# Mutating a minibinder against a Sel1 repeat protein

The surface this binder covers runs across several helices and their connecting loops, mixing aromatic, aliphatic and polar side chains. It belongs to a Sel1 repeat family protein from Gammaproteobacteria, possibly one domain of it.

Target sequence: MSAADEMTLRSGVNAFESKQFATAMQLLSPLAEQGNAEAQYRVAIMHQNGLIGSADLQRAATMMQRAADQNHPLAQHGIGFMYMEGEGVRQDITQAIEWFEKAATQGLTGSLTTLGMIYQEGKGVPIDEAKAKAYYQQAGFEM

Starting binder, 76 residues with three helices: MIKVKDLSPEDREKYDKIRKLYLYIAKGLGSYPSKGGQKAEDLLEEIEEAIKESEHPELLEQIKEKLKELIKEIKQ

Folding the sequences together gives this model.
């Protein structure tokens, strides 16, 4: 990535963090199309939540998946969430679990607690108290 | 070690409510951090109040510590 692209990325992320989403989309969209994972993640968020207009869940899922395939941790959790809820993709709890586990290996303990919830409540899988307990314990909860 | 089944009905209800709010915030971690961050701060205040009122606050203290970690993840 060129120095100019790095500066554009930082400006786009700063605009996103300042909730200037139209500006963020202008700066980040070209980088996302070029394959930048951080830009793809933030473009996905803006489509998922309708931050620049109406929500576009299919485009959000496409962009979230691309960032997740590049090991972006929050995008891995994000695509896991979208598979769990059927947002922009056909609901698929097996895929959701696999993506949450990938995010968890990168230090997102929120992904472990989400996995615990999936098995404790039987969300798309049979209730499995032993698995739920194991995930919660990995996240640091005593059960 | 205190387990959920050892809580009084009143403490169990408080624990269950707070746990559900925490899990809701964790579920949205990769979606839109600003909503999660504000709800996480509100939940911290609710946990602190529940801890003061609970006979056995140990499980609530665990949720409080995990929420602080989740807030760090939201802001990172």

Every structure and outcome here reflects a computer's prediction of the interface, and none comes from an experiment. Each design mutates the template, meaning the best binder so far, and is compared with it.

## 1. Tyr22Met

Is Tyr22Met bad news for predicted binding?

Yes, it is bad news, and the template stays. Tyr22, in the binder's first helix, rests against the target's Thr113 and Phe141. With methionine, the binder has no reliable placement. A flexible chain may be a poor substitute for a flat ring beside the target's phenylalanine.

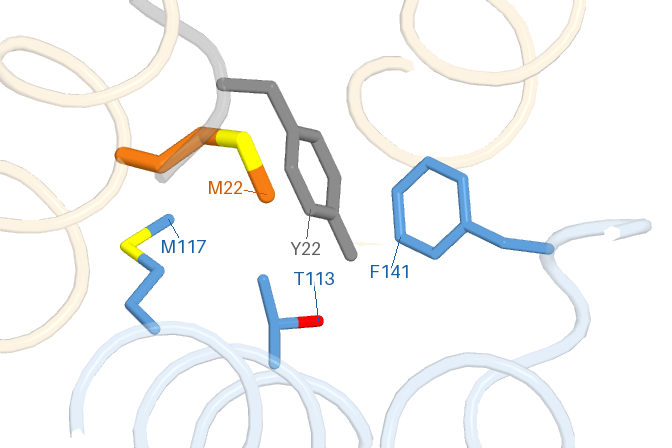
Tyr22Met with target Thr113, Met117 and Phe141, showing the old side chain in gray, the new in orange and target residues in blue. Each close-up shows one of several predicted models, with close polar atoms joined by dashes; the text goes by what most predictions agree on, which may be fewer bonds.

## 2. Leu59Ile + Ile63Phe + Lys66Glu

Is Leu59Ile + Ile63Phe + Lys66Glu predicted to enhance affinity, reduce it or be neutral?

It is predicted to reduce affinity and is set aside. All three positions lie in the third helix: Leu59 grazes target Glu142, Ile63 contacts Phe141, and Lys66 lies against Gly140 and Phe141. The variant's pose is uncertain. Added bulk or reversed charge could disturb this patch, but the mutations cannot be judged separately.

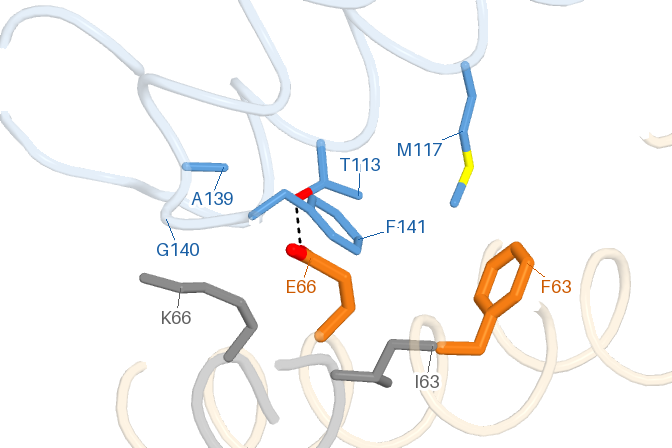
Lys66Glu and Ile63Phe with target Ala139, Gly140 and Phe141.

## 3. Leu29Arg

Is predicted binding impaired by Leu29Arg?

Yes, it is impaired, so leucine stays. Leu29, in the loop after the first helix, nestles against target Leu74, His77 and Leu108. Arginine leaves the docking in doubt, probably because it brings a charge into a largely hydrophobic site.

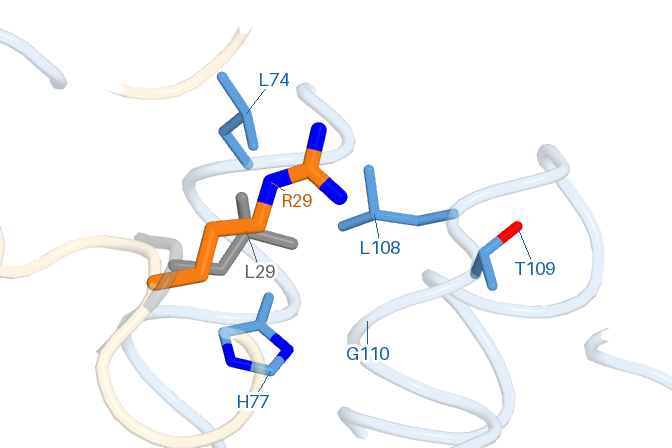
Leu29Arg with target Leu74, His77 and Leu108.

## 4. Leu23Glu + Lys66Arg + Glu73Asp

Would you expect Leu23Glu + Lys66Arg + Glu73Asp to loosen the binder's hold?

Yes, the predicted hold loosens, and the template stands. Leu23, in the first helix, contacts target Thr113, Met117 and Tyr136. In the third, Lys66 meets target Gly140 and Phe141, while Glu73 touches Leu108 and hydrogen-bonds to the Thr109 backbone. No dependable pose remains. Burying a charge at position 23 is one suspect, though a shortened Glu73 or altered Lys66 could also matter.

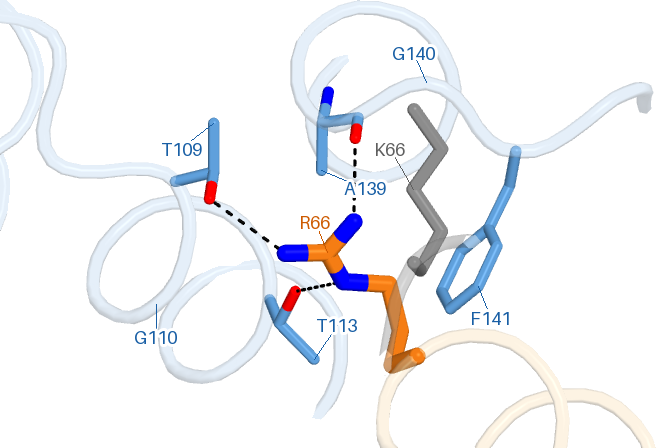
Lys66Arg with target Ala139, Gly140 and Phe141.

## 5. Arg19Phe

Which is predicted to bind more tightly, the Arg19Phe variant or the template?

The variant wins by a wide margin and becomes the template. Arg19, in the first helix, only brushes target Tyr136, whereas phenylalanine packs against both Tyr136 and Phe141. An uncharged ring likely suits these aromatic neighbors better. Binder Lys3 also gains a salt bridge to target Glu142.

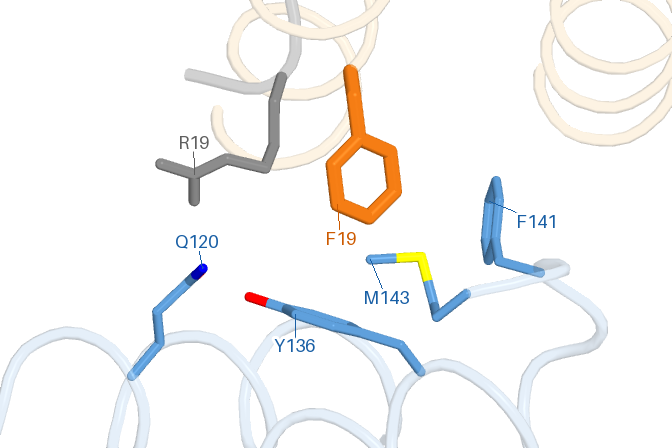
Arg19Phe with target Tyr136, Phe141 and Met143.

## 6. Leu23Pro

Does Leu23Pro reduce predicted binding?

Yes, sharply, and it is dropped. Leucine's contacts with target Thr113, Met117 and Tyr136 give way to an uncertain pose. Proline offers less hydrophobic reach and cannot donate a backbone hydrogen bond, so it may damage both the packing and the first helix.

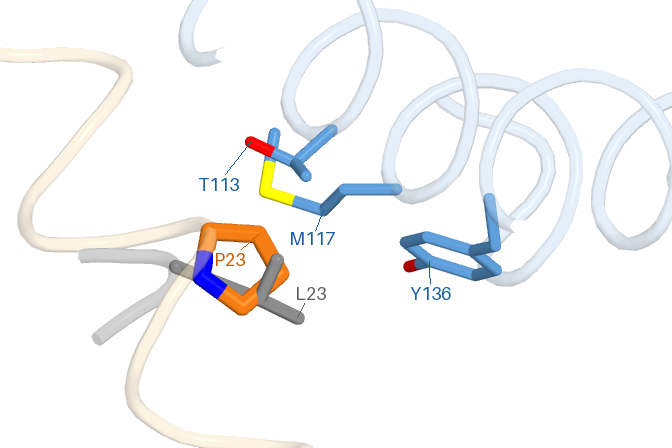
Leu23Pro with target Thr113, Met117 and Tyr136.

## 7. Tyr22Phe + Ser31Ala + Tyr32His

Might Tyr22Phe + Ser31Ala + Tyr32His be bad news for predicted binding?

No, it is neither good nor bad, and the template is kept. Phe22 preserves the contact with target Phe141, suggesting that the ring matters more than the hydroxyl. In the binder's loop, Ala31 keeps the backbone hydrogen bond to target Asn49, while His32 only skims that residue. The Lys3 salt bridge and Leu29's contacts with target Leu74 and Leu108 disappear at no evident net cost.

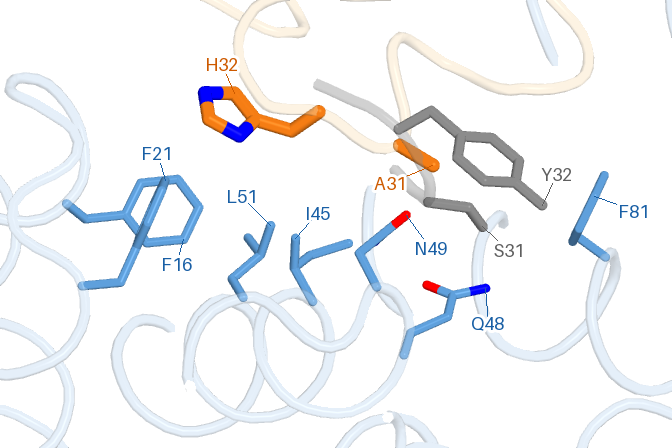
Tyr32His and Ser31Ala with target Gln48, Asn49 and Phe81.

## 8. Tyr15Leu

How would you classify the predicted effect of Tyr15Leu on affinity?

It is strongly affinity-reducing, so tyrosine stays. Tyr15, in the first helix, makes only glancing contact with target Phe141 and Met143, yet leucine leaves no trustworthy pose. Such light contacts do not explain the loss; the ring may support the binder's own fold.

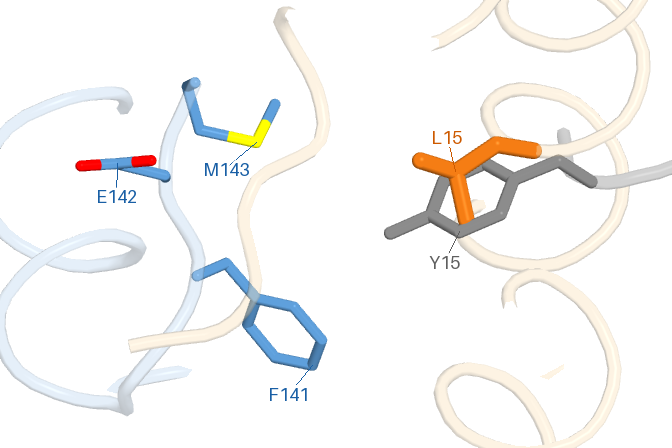
Tyr15Leu with target Phe141, Glu142 and Met143.

## 9. Gln76Trp

Does Gln76Trp impair predicted binding?

No, it is preserved, and the template is unchanged. Gln76, the binder's last residue, makes a backbone hydrogen bond with target Arg42, while tryptophan finds no lasting partner. This end of the chain seems to contribute little.

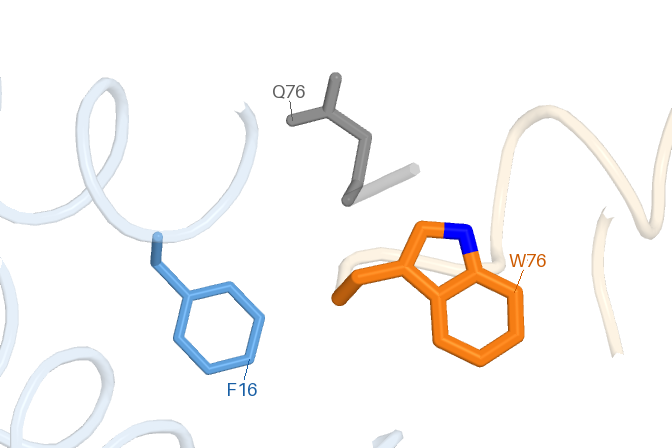
Gln76Trp with target Phe16, the old binder laid onto the new pose.

## 10. Phe19Met

Would you expect Phe19Met to loosen the hold on the target?

Yes, the modelled hold loosens, so phenylalanine remains. Methionine still reaches target Phe141 but loses Tyr136. Binder Lys27, Leu29 and Tyr32 also lose contact with target Met117, Leu108 and Asn49, respectively. Hydrophobicity alone seems insufficient: of the three residues tried here, only phenylalanine packs against both target rings.

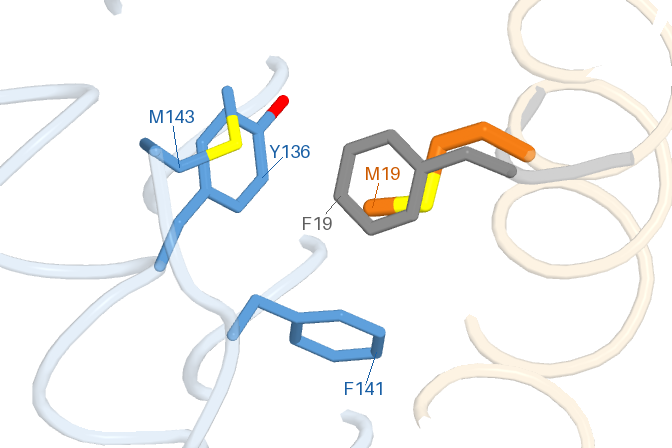
Phe19Met with target Tyr136, Phe141 and Met143.

## 11. Tyr15Phe + Tyr22Gln + Glu73Trp

Which has the tighter predicted binding, Tyr15Phe + Tyr22Gln + Glu73Trp or the template?

The template does, by far, and it stays. Tyr15 lightly touches target Phe141 and Met143, Tyr22 leans on Phe141, and Glu73 on Leu108. The variant cannot be placed with confidence. Losing the ring at position 22 echoes Tyr22Met, but the missing hydroxyl at 15 or the bulk at 73 may share the blame.

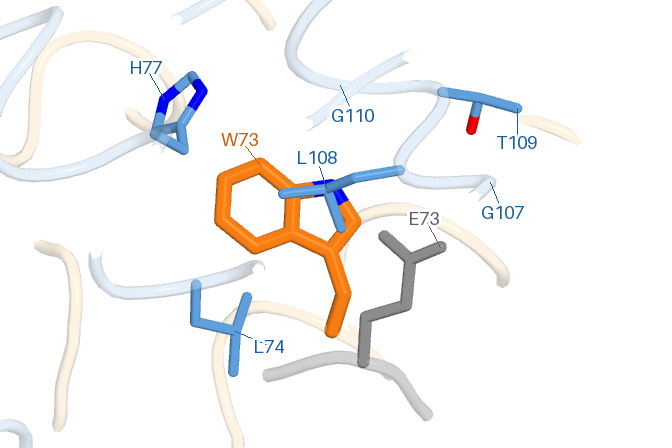
Glu73Trp with target Leu108, Thr109 and Gly110.

## 12. Leu29Met + Glu41Lys + Ile63Leu

Does Leu29Met + Glu41Lys + Ile63Leu reduce predicted binding?

No, it increases it, and all three enter the template. Met29 keeps target Leu74, His77 and Leu108 and adds Gly110. Leu63 maintains the contact with target Phe141, while position 41, in the second helix, has no consistent target partner before or after.

Elsewhere, binder Ala26 gains contact with target Gly110 and a backbone hydrogen bond to His77. Binder Val4 pairs backbone to backbone with target Glu142 as the Lys3 salt bridge goes. Methionine's longer, uncharged chain may fit the site well, but no single mutation can take the credit.

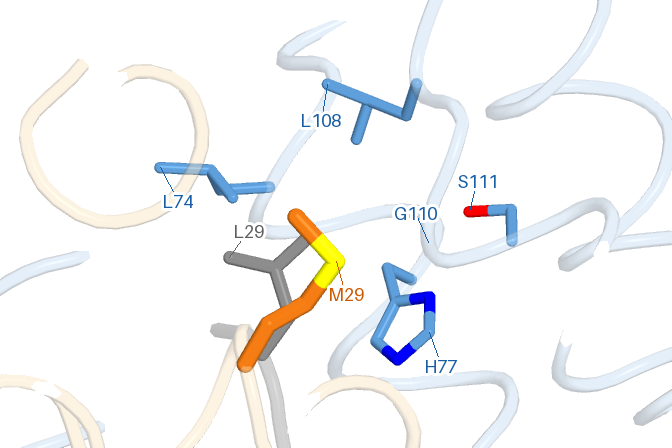
Leu29Met with target Leu74, His77, Leu108 and Gly110.

## 13. Ala26Asn

Is Ala26Asn bad news for the binder's predicted affinity?

Yes, very bad news, and alanine is retained. Ala26, late in the first helix, sits against target Gly110 and bonds through its backbone to His77. Asparagine instead touches target Thr113 and hydrogen-bonds to Thr114, and binder Pro33 picks up Asn49. However, binder Leu23 loses target Thr113, and Lys27 loses His77 and Phe81. The larger side chain probably pushes the helix out of its close fit.

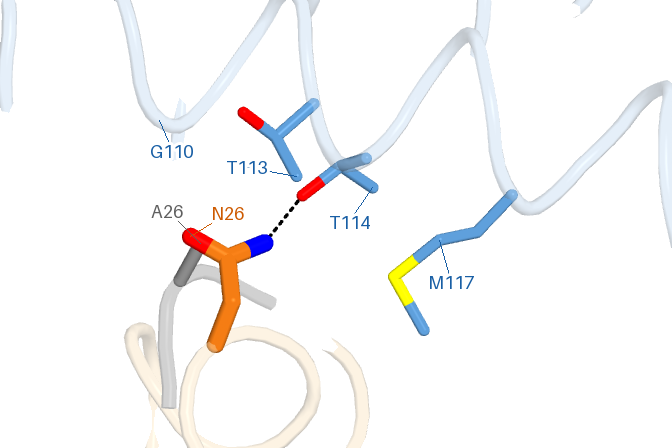
Ala26Asn with target Gly110, Thr113 and Thr114.

## 14. Ser34Thr

Is Ser34Thr predicted to be affinity-enhancing, affinity-reducing or neutral?

It is neutral and is not adopted. Ser34, near the start of the second helix, has no steady partner, and threonine just grazes target Lys19. One extra methyl group apparently changes little.

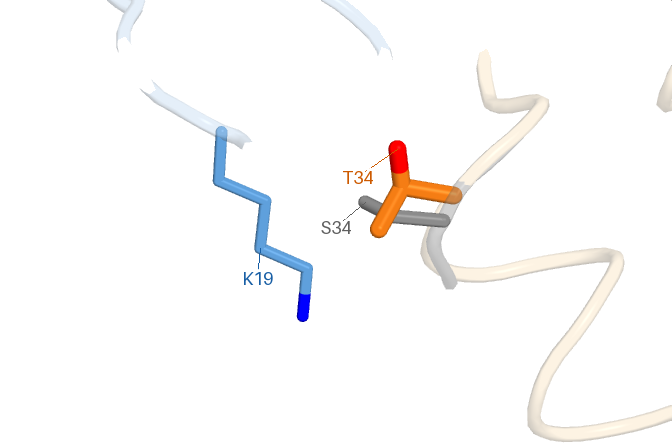
Ser34Thr with target Lys19.

## 15. Glu73Arg

Is modelled binding impaired by Glu73Arg?

Yes, it is impaired, and glutamate stays. In this template, Glu73 contacts target Leu108 and Thr109 and hydrogen-bonds to the Thr109 side chain and the backbones of Thr109 and Gly110. Arginine keeps only Leu108, plausibly because it cannot accept hydrogen bonds as a carboxylate does. Binder Tyr32 gains target Phe21 and Leu51, but Tyr22 loses Thr113, Ala26 loses Gly110, and Ser31 loses its bond to Gln48.

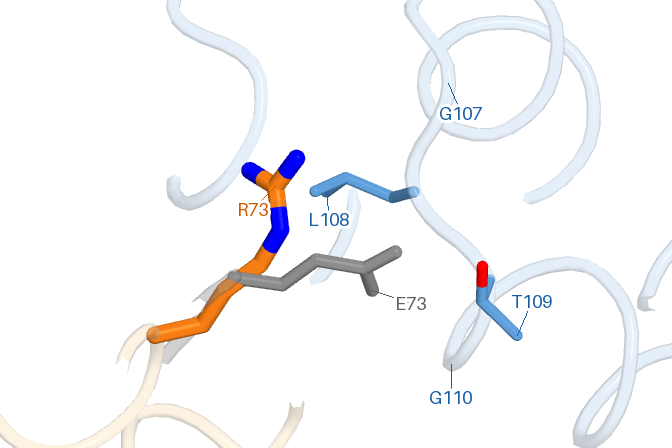
Glu73Arg with target Leu108, Thr109 and Gly110.

## 16. Ser34Phe

Would you expect Ser34Phe to loosen the binder's grip?

No, the predicted grip tightens, making this the new template. Where serine has no steady contact, phenylalanine settles against target Phe16, Lys19 and Phe21. Its ring seems to reach a hydrophobic patch that serine and threonine are too small to cover. Binder Glu73 stops packing against target Thr109, evidently an affordable loss.

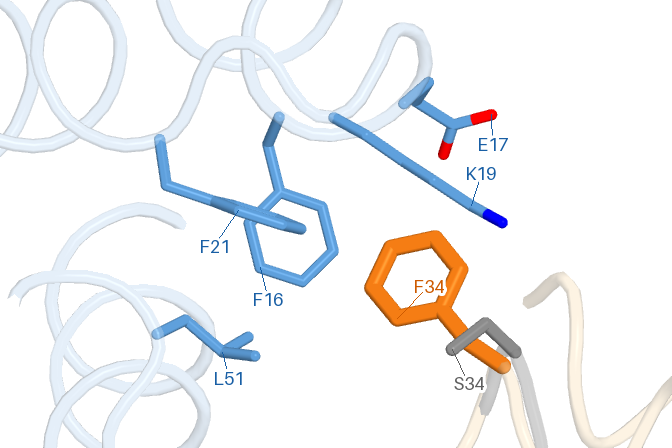
Ser34Phe with target Phe16, Lys19 and Phe21.

## 17. Tyr32Asn

Which should bind more tightly in the prediction, Tyr32Asn or the template?

Neither; they look equivalent, so the template stays. Tyr32 contacts target Asn49 and Phe81 and hydrogen-bonds to Glu87. Asparagine retains only Asn49, adding a hydrogen bond to it. Binder Phe34 gains target Glu17 and Glu73 regains Thr109, while Gly30 loses its backbone bond to target Tyr41. These exchanges appear to balance.

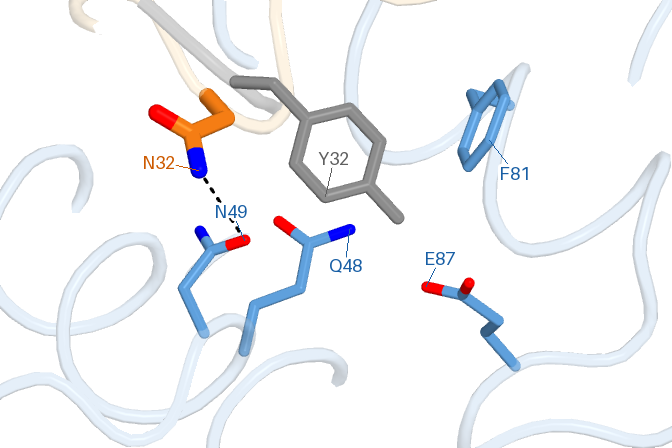
Tyr32Asn with target Asn49, Phe81 and Glu87.

## 18. Gly28Asn + Gly30Ala + Tyr32Asp

Does Gly28Asn + Gly30Ala + Tyr32Asp reduce predicted binding?

No, it holds, and the template is kept. At the end of the first helix, position 28 trades a faint touch on target His77 for one on Phe81. Ala30 packs against target Tyr41 and His77 in place of glycine's backbone bond to Tyr41. Asp32 gives up tyrosine's contacts except for a brush with target Asn49, and binder Ser31 loses its bond to Gln48. This stretch seems fairly tolerant, though gains could be masking losses.

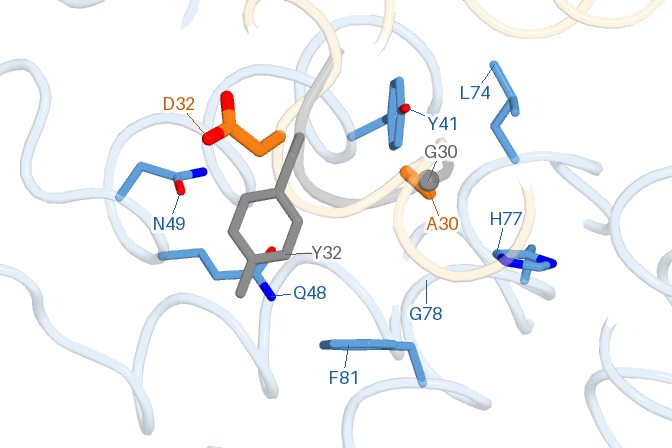
Gly30Ala and Tyr32Asp with target Tyr41, Asn49, His77 and Phe81.

## 19. Tyr22Phe + Lys27Pro + Met29Asn

Could Tyr22Phe + Lys27Pro + Met29Asn be bad news for predicted binding?

Yes, severely so, and it is not kept. Tyr22 contacts target Thr113 and Phe141. Lys27 lies against target Phe81 and Met117, with a backbone bond to His77, and Met29 occupies the site between target Leu74 and Leu108. The variant has no convincing pose. Since Phe22 is tolerated in design 7, the likelier causes are proline in the helix and a polar residue at 29, though neither is isolated.

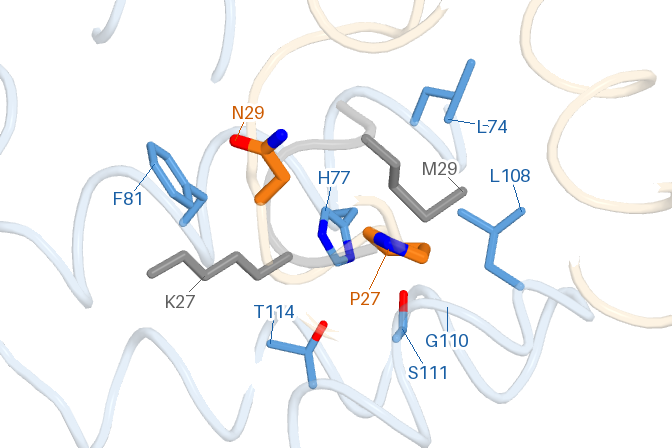
Met29Asn and Lys27Pro with target Leu74, His77, Phe81 and Leu108, the variant laid onto the earlier design's pose.

## What this target wants from a binder

The best binder overall is design 16, which carries Arg19Phe + Leu29Met + Ser34Phe + Glu41Lys + Ile63Leu. It has a confidently modelled interface and is predicted to bind far better than the starting binder.

Final sequence: MIKVKDLSPEDREKYDKIFKLYLYIAKGMGSYPFKGGQKAKDLLEEIEEAIKESEHPELLEQLKEKLKELIKEIKQ

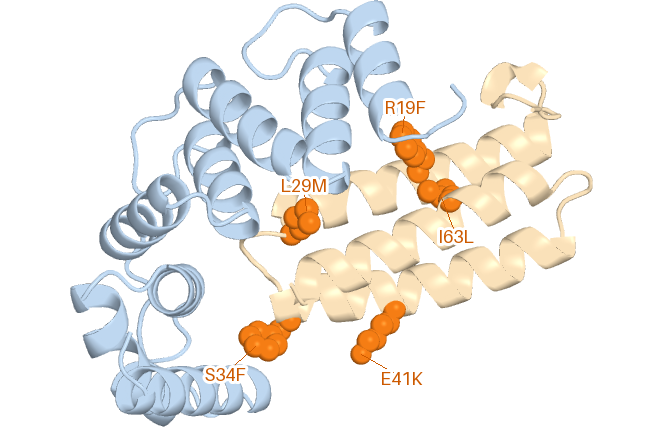
The whole final complex, with the target in pale blue, the binder in pale orange and side chains that differ from the start as orange spheres.

The predictions favor a hydrophobic face on the binder's first helix. That means phenylalanine at 19 against target Tyr136 and Phe141, an aromatic ring at 22, and leucine at 23 against target Thr113, Met117 and Tyr136. They also favor a small residue at 26, opposite target Gly110, and keeping Tyr15 despite its light contact.

Beyond that helix, they favor methionine or leucine at 29 between target Leu74 and Leu108, and phenylalanine at 34 against target Phe16 and Phe21. Glutamate is preferred at 73, where it can hydrogen-bond to the target's Thr109 backbone. Binder Leu63 and Lys66 help cover target Phe141, though neither is tested alone. Positions 28, 30 to 32 and 76 look more forgiving.

The predictions argue against proline in the first helix, charged or polar residues at 23 and 29, extra bulk at 26, arginine at 73, and giving up the rings at 15, 19 or 22.